# A minibinder against a PGDYG domain protein, one side chain at a time

The target was a PGDYG domain-containing protein from Pseudoxanthomonas, or possibly one domain of it. Its binding site spread across strands, loops and short helical stretches, mixing charged side chains with aromatic and aliphatic surface.

Target sequence: MRATKKPVSVAVEFATEDGTLQTLEGPVRYRAGDALATGVKGERWPIPRETFLASYSPEPGLVAGAPGSYVKQPVEVDAVRMDSAFSVEIEGGMLTGSAGDWLVTAADGSQWIVRDDVFRESYVMQDPLDD

Starting binder, 94 residues: GRRRRVLTAKDFNRAAKEISEAVRERFGGLDLEIIQRYDPGLDERKLVFYFESDREHEFSLSGSQIYSAIRDDDLESLIQRAFSKMDRYYRKLQ

Folding the sequences together gives this model.
């Protein structure tokens, strides 16, 4: 089944030097140029510069590289909700999921698992069955 | 060079496998489960560990932590920090 991950908007500033951000999971190192994101609940996390710029664009009126709001572009995936516990062999490993979880596959063949409640909030099914 | 490239889901999964193997080797005799979940608040995946006997208490490593460690070739330090958190909690359960 085809699905599109919803656009995600995030408030960002770009680091001027190397440093460390304290996150809920612990400290995370970042380098000058990295995106420093702030979530709606005040959570902070860094994203490597090249990885951020590959997925996000400045919102209208914002010059790229300036602090402000950026939008993650929607990405198309194949998604399958699994009716029972499952395992999927991936390059170098195994994914394990529970009944009701979604197995998501990107265009490059990479895969991950999304809980049903999160999937319903974060993805839109593109083409429902037409019969 | 190569470490300035865009990090992908494949890069994450490879690192997650290495981390998971290390954690399972150290803690696997305690009904440990290891999964990946999408965190919509951070718009990224995270690696989650929990014991079936104590499912309410989860340990996690965020995508941000994992990608930073991949970029800096510092996965071993991240693994050791996870060990320290789990050791503290596990020994408290003893």
């Amino acid at each position: 089944m085809r699905a599109t991950k919803k656009p995600v908007s995030v408030a960002v500033e770009f680091a001027t030097e190397d440093g460390t951000l304290q996150t809920l999971e612990g400290p995370v190192r970042y380098r000058a140029g990295d995106a420093l994101a702030t979530g709606v609940k005040g959570e902070r996390w860094p994203i490597p510069r090249e990885t951020f710029l590959a997925s996000y664009s400045p919102e209208p009126g914002l010059v790229a590289g300036a602090p402000g709001s950026y939008v993650k572009q929607p990405v198309e995936v194949d998604a399958v909700r699994m009716d029972s516990a499952f395992s999927v062999e991936i390059e170098g490993g195994m994914l394990t999921g529970s009944a009701g979880d979604w197995l998501v596959t990107a265009a490059d063949g990479s895969q991950w698992i999304v809980r049903d409640d999160v999937f319903r909030e974060s993805y839109v099914m593109q083409d429902p069955l037409d019969d | 060079g190569r470490r300035r490239r865009v990090l992908t889901a494949k890069d994450f999964n490879r690192a997650a496998k290495e981390i998971s193997e290390a954690v399972r080797e150290r803690f696997g005799g305690l009904d440990l489960e290891i999964i990946q979940r999408y965190d919509p608040g951070l718009d990224e995946r995270k690696l989650v560990f929990y014991f079936e006997s104590d499912r309410e208490h989860e340990f996690s490593l965020s995508g941000s932590q994992i990608y930073s460690a991949i970029r800096d070739d510092d996965l071993e330090s991240l693994i050791q920090r996870a060990f320290s958190k789990m050791d503290r909690y596990y020994r408290k359960l003893q």

All structures and binding effects here were computed, and none was tested experimentally. A script chose the mutations, and each candidate was built on and compared with the template, the best design up to that point. Residues belong to the binder unless marked as the target's.

## The strands and their connecting loop

With Y38R and D43S included, the first candidate was predicted to fall far short of the template. Y38, on strand 1, had hydrogen-bonded to target K5 and rested against target V114 and V118. D43, on strand 2, had formed salt bridges with target K5 and K72. The mutant could not be placed reliably, so its contacts were unknown, but adding positive charge and removing negative charge beside lysines plausibly hurt.

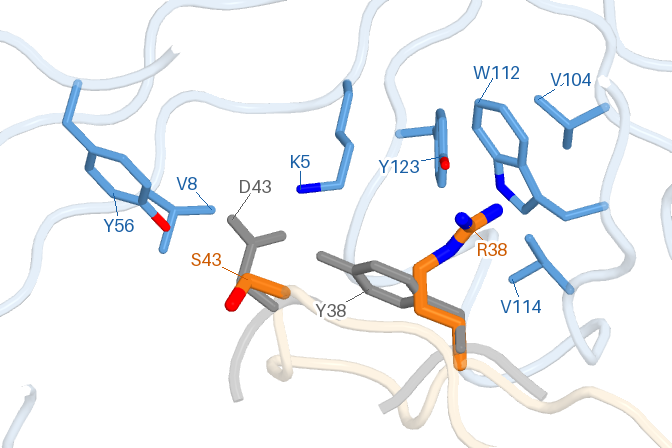
D43S and Y38R laid onto the earlier pose near target K5, V8, W112 and V114, with old side chains gray, new ones orange and target residues blue. These views use one predicted model apiece and draw its polar contacts as dashes; the description keeps to bonds found in a majority of the models.

Given K10Y and D43G, the model expected diminished binding. Position 10, on helix 1, only grazed target E91 and D108 with either side chain. Glycine at 43 gave up the salt bridges to the target lysines, making it the likelier culprit.

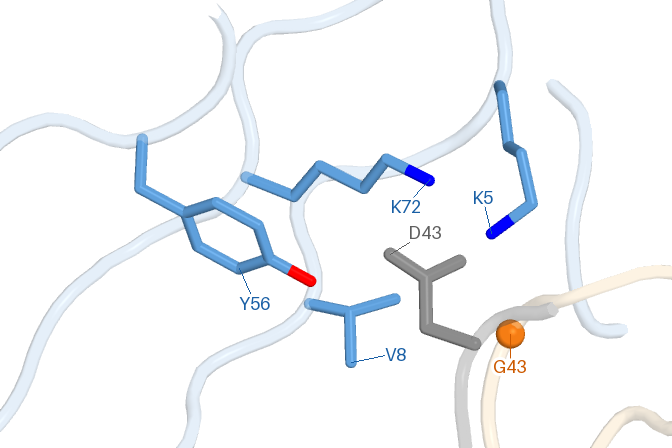
D43G beside target K5, V8 and K72.

Predicted binding rose with L42R. In the loop between the strands, leucine had leaned on target W45. Arginine kept that contact and added a salt bridge to target E25, probably because it offers both a long hydrocarbon stem and a charged tip. L42R entered the template.

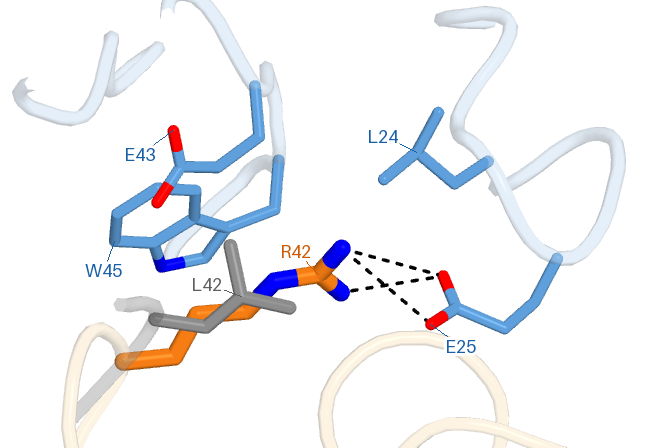
L42R with target E25, E43 and W45.

## The helices and neighboring positions

Carrying K10E and R71I, the binder was expected to underperform the template. R71, on helix 2, had lain against target R31 and P48 and formed a salt bridge with target D34. Isoleucine kept only the proline contact, while E10 brought negative charge near target E91. Either change could have been costly.

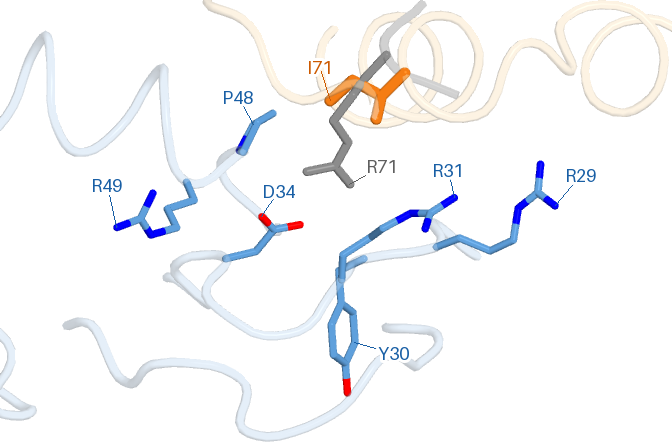
R71I among target R31, D34 and P48.

Given K46R, the model expected essentially unaltered binding. Both lysine and arginine at this strand 2 position paired with target E25. Arginine's extra contact with that glutamate apparently added little, and K46 stayed.

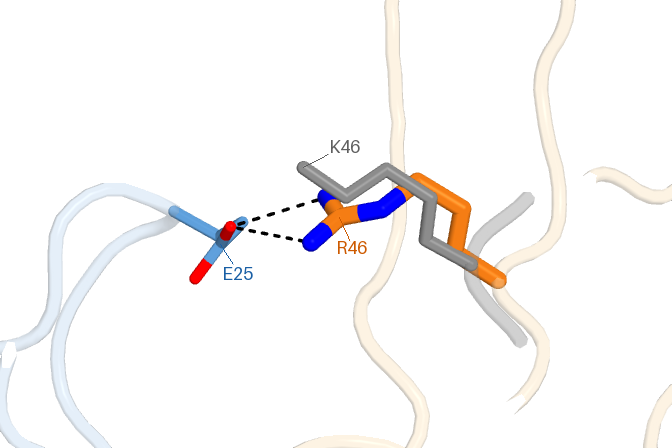
K46R next to target E25.

Modeled binding rose with G41D and R81Y together. On helix 3, R81 had only brushed target P27, whereas tyrosine settled against it and hydrogen-bonded to the backbone of target E25. Aromatic rings often sit well on proline, which may explain the gain. In the loop, D41 replaced a glycine that made little contact and approached the similarly charged target E43. The mutations were not tested separately, and both were carried forward.

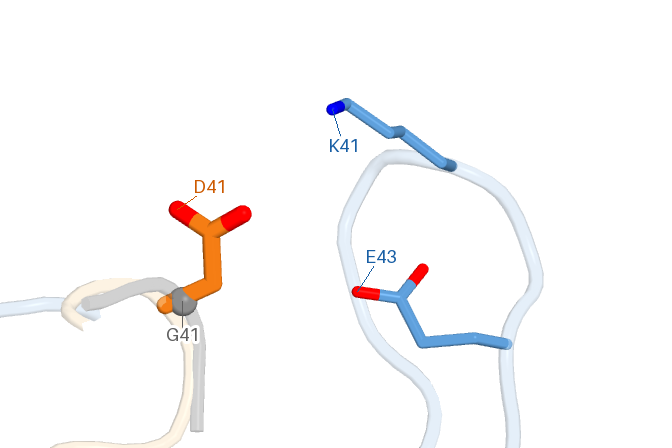
G41D near target K41 and E43.

With S64A, the binder was predicted to track the template closely. This helix 2 serine had touched target W45 and hydrogen-bonded to the backbone of target P46. Alanine met target V28 instead, and new contacts elsewhere may have offset the lost bond. The template kept serine.

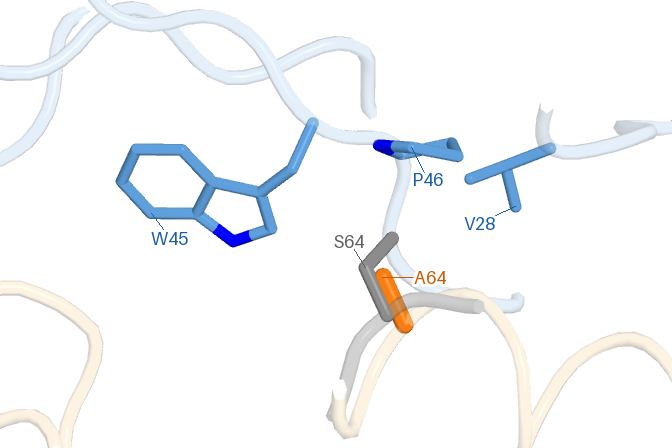
S64A with target V28, W45 and P46.

Given S68G, the model expected weaker binding. One helical turn along, S68 had hydrogen-bonded to the backbone of target R29, and glycine made no lasting contact. Glycine also tends to destabilize helices, so the cost may have gone beyond the missing bond.

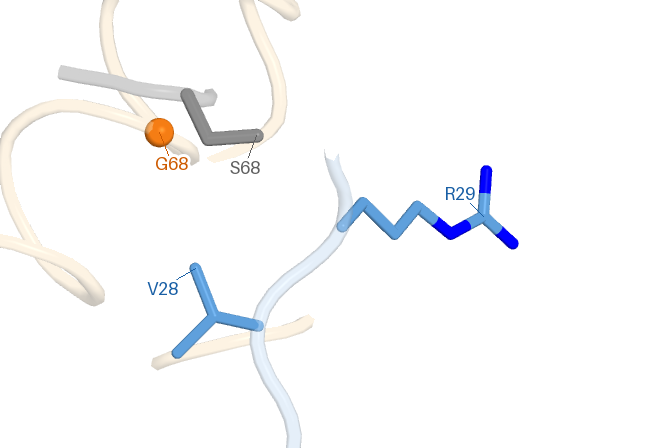
S68G beside target V28 and R29.

## The N-terminal loop and the wider binding face

Predicted binding dropped sharply with L7D and D43E. In the N-terminal loop, D7 lost the backbone hydrogen bond that L7 had made to target T51, and neighboring V6 lost contact with target E50 and A54. The longer E43 stayed well engaged, moving its salt bridge from target K72 to target K5. That pointed toward the loop, although the candidate could not settle the blame.

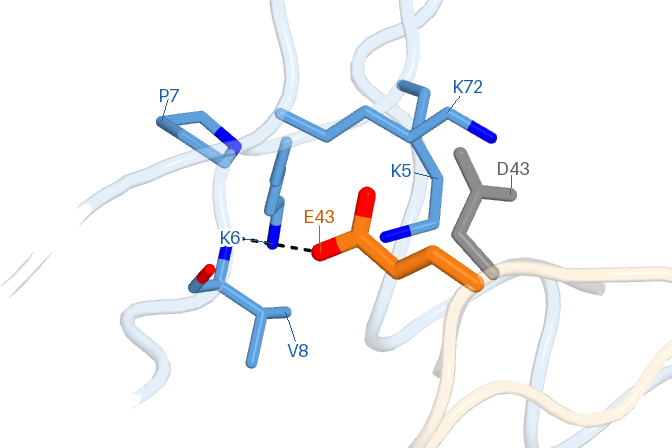
D43E with target K5, V8 and K72.

With Q36V, the binder was expected to trail the template. Glutamine and valine at this strand 1 position both rested against target L95, so the contacts did not explain the decline.

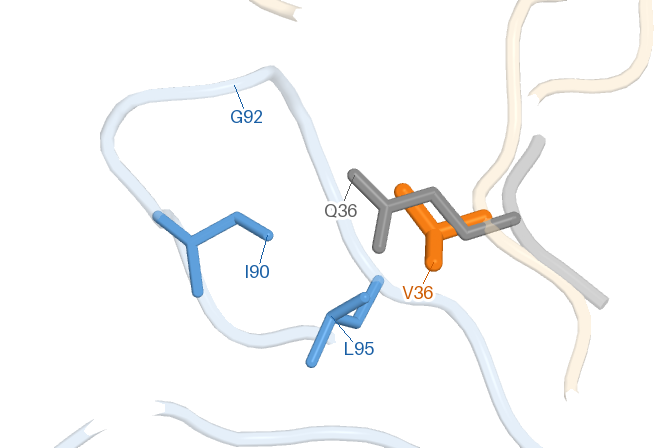
Q36V near target I90, G92 and L95.

Given V6T and Q65F, the model expected greatly diminished binding. T6 only skimmed the target helix that valine had touched. On helix 2, phenylalanine spread across target E25 through V28 but lost glutamine's hydrogen bond to the backbone of target E25. The R42 salt bridge and Y81's contact with target P27 also vanished, suggesting that the ring crowded its neighbors.

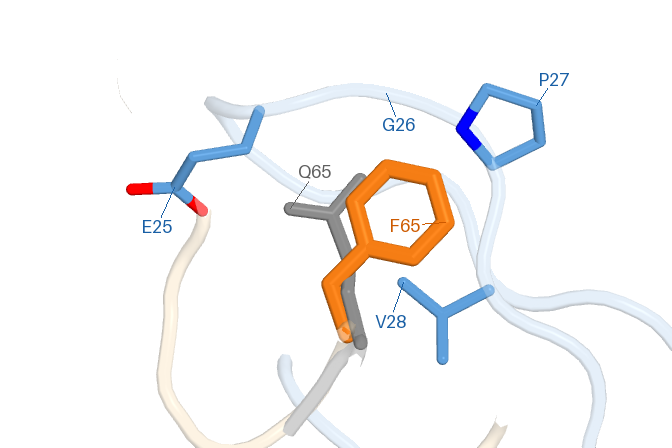
Q65F along target E25, G26, P27 and V28.

Modeled binding dropped with R4K and R71V. Position 4 stayed at the fringe of target E50. Valine at 71, like isoleucine earlier, kept target P48 but lost target R31 and the salt bridge to target D34. Both results suggested that a short hydrophobic side chain was a poor substitute here, though each involved another mutation.

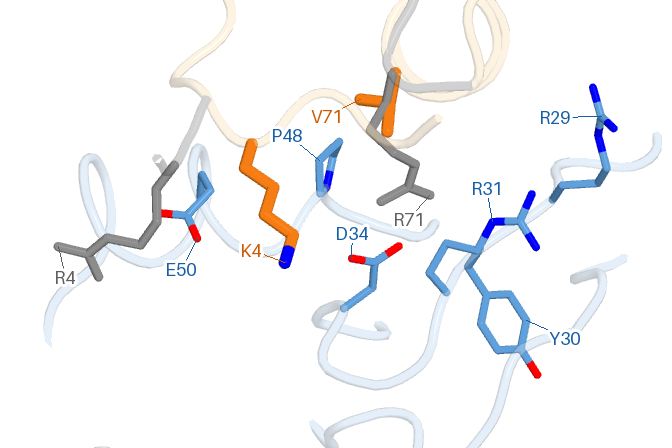
R71V and R4K with target R31, D34, P48 and E50.

With L7H alone, the binder was predicted to underperform the template. Histidine made no persistent target contact, and the hydrogen bond to target T51 disappeared. Because that bond came from the binder's backbone, the side chain probably mattered indirectly, by positioning the loop.

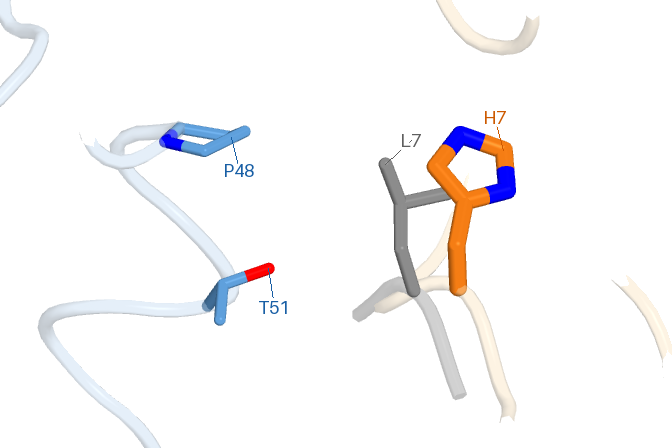
L7H near target P48 and T51.

Given V6A and N13S, the model expected improved binding. Alanine made lighter contact with target E50 and A54 than valine had, while serine on helix 1 touched target E91 just as asparagine had. The contacts offered no clear reason for the gain, and neither mutation could be credited alone. Both joined the template.

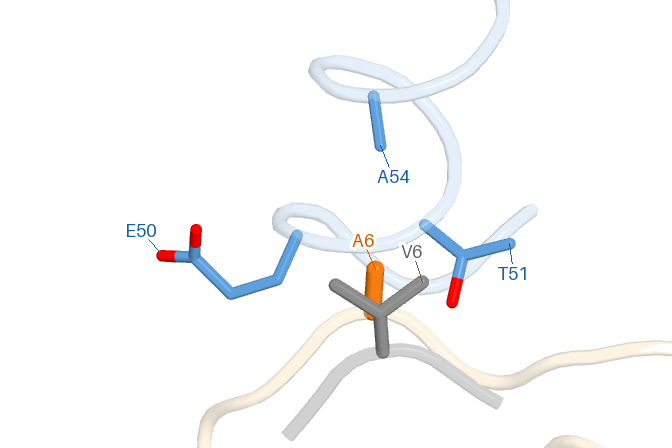
V6A facing target E50, T51 and A54.

## Strand 2 and the loops

Predicted binding fell steeply with D43K. Lysine kept the backbone hydrogen bond to target K72 and touched target V8, but lost the salt bridge and the close fit against target K5 and K72. Y38 also lost a hydrogen bond it had been making to target Y123. This lone mutation gave the clearest evidence that positive charge suits this lysine-rich patch poorly.

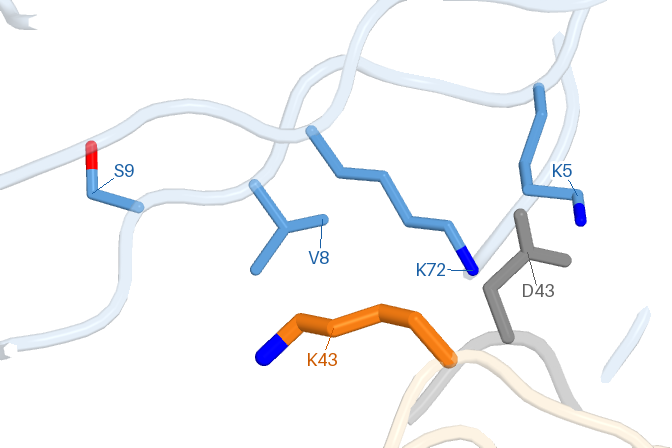
D43K among target K5, V8 and K72.

With L7I and D74G, the binder was expected to fall far below the template. Isoleucine preserved the backbone bond to target T51, and loop position 74 had no sustained target contact before or after. The Y38 bond to target Y123 was lost, but local contacts did not explain so large a drop.

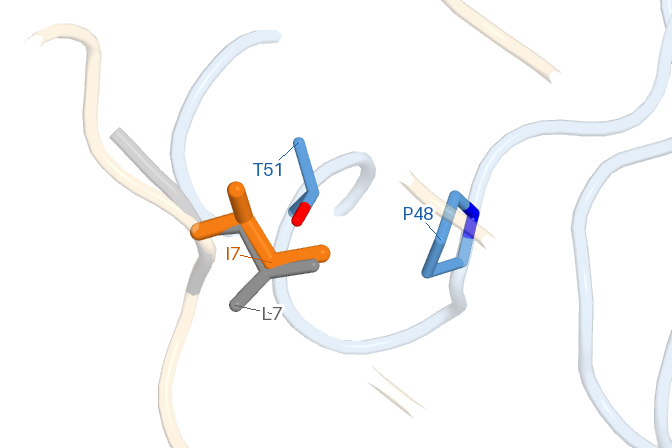
L7I beside target P48 and T51.

Given R42P and Y67D, the model expected diminished binding. Proline still touched target W45 but could not form the salt bridge to target E25, and Y38 again lost target Y123. On helix 2, D67 sat against target P48, which tyrosine had only grazed. Losing R42's charge was a plausible cause, though it was not isolated.

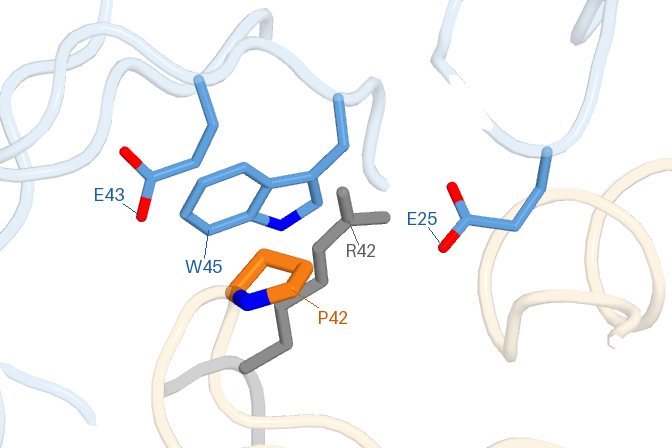
R42P with target E25, E43 and W45.

## The whole interface

The best design overall carried V6A, N13S, G41D, L42R and R81Y. It was predicted to bind far better than the starting binder, and its interface was modeled with confidence.

Final binder: GRRRRALTAKDFSRAAKEISEAVRERFGGLDLEIIQRYDPDRDERKLVFYFESDREHEFSLSGSQIYSAIRDDDLESLIQYAFSKMDRYYRKLQ

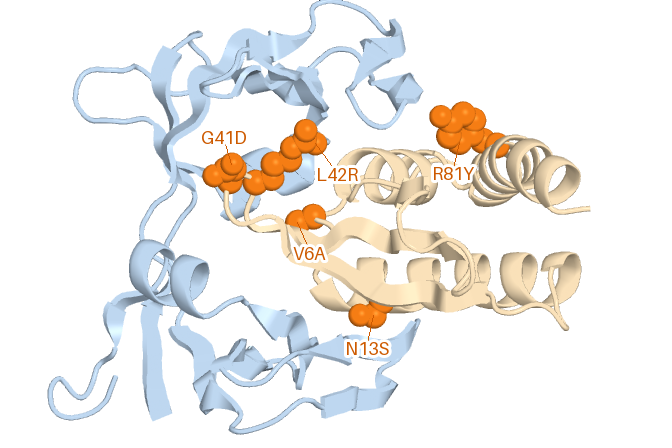
The final complex, with the target pale blue, the binder pale orange and side chains that differ from the start as orange spheres.

The predictions favored charges matched to their local patch: aspartate at binder position 43 beside target K5 and K72, and arginine at 42 reaching target E25 while lying against target W45. Position 46 accepted lysine or arginine. Less directly, they supported arginine at 71 for target D34, and tyrosines at 38, against target W112, V114 and Y123, and at 81, against target P27.

Along helix 2, they favored polar side chains that hydrogen-bond to the target's backbone, namely serine at 68 and probably glutamine at 65, while 64 tolerated alanine. Leucine at 7 and glutamine at 36 were best left alone, and the smaller residues at 6 and 13 were favored as a pair.

The clearest things to avoid, by these predictions, were lysine at 43, glycine at 68, histidine at 7 and valine at 36. Paired mutations also cast suspicion on a bulky ring at 65, short hydrophobic side chains at 71, and any other change that removed the negative charge at 43.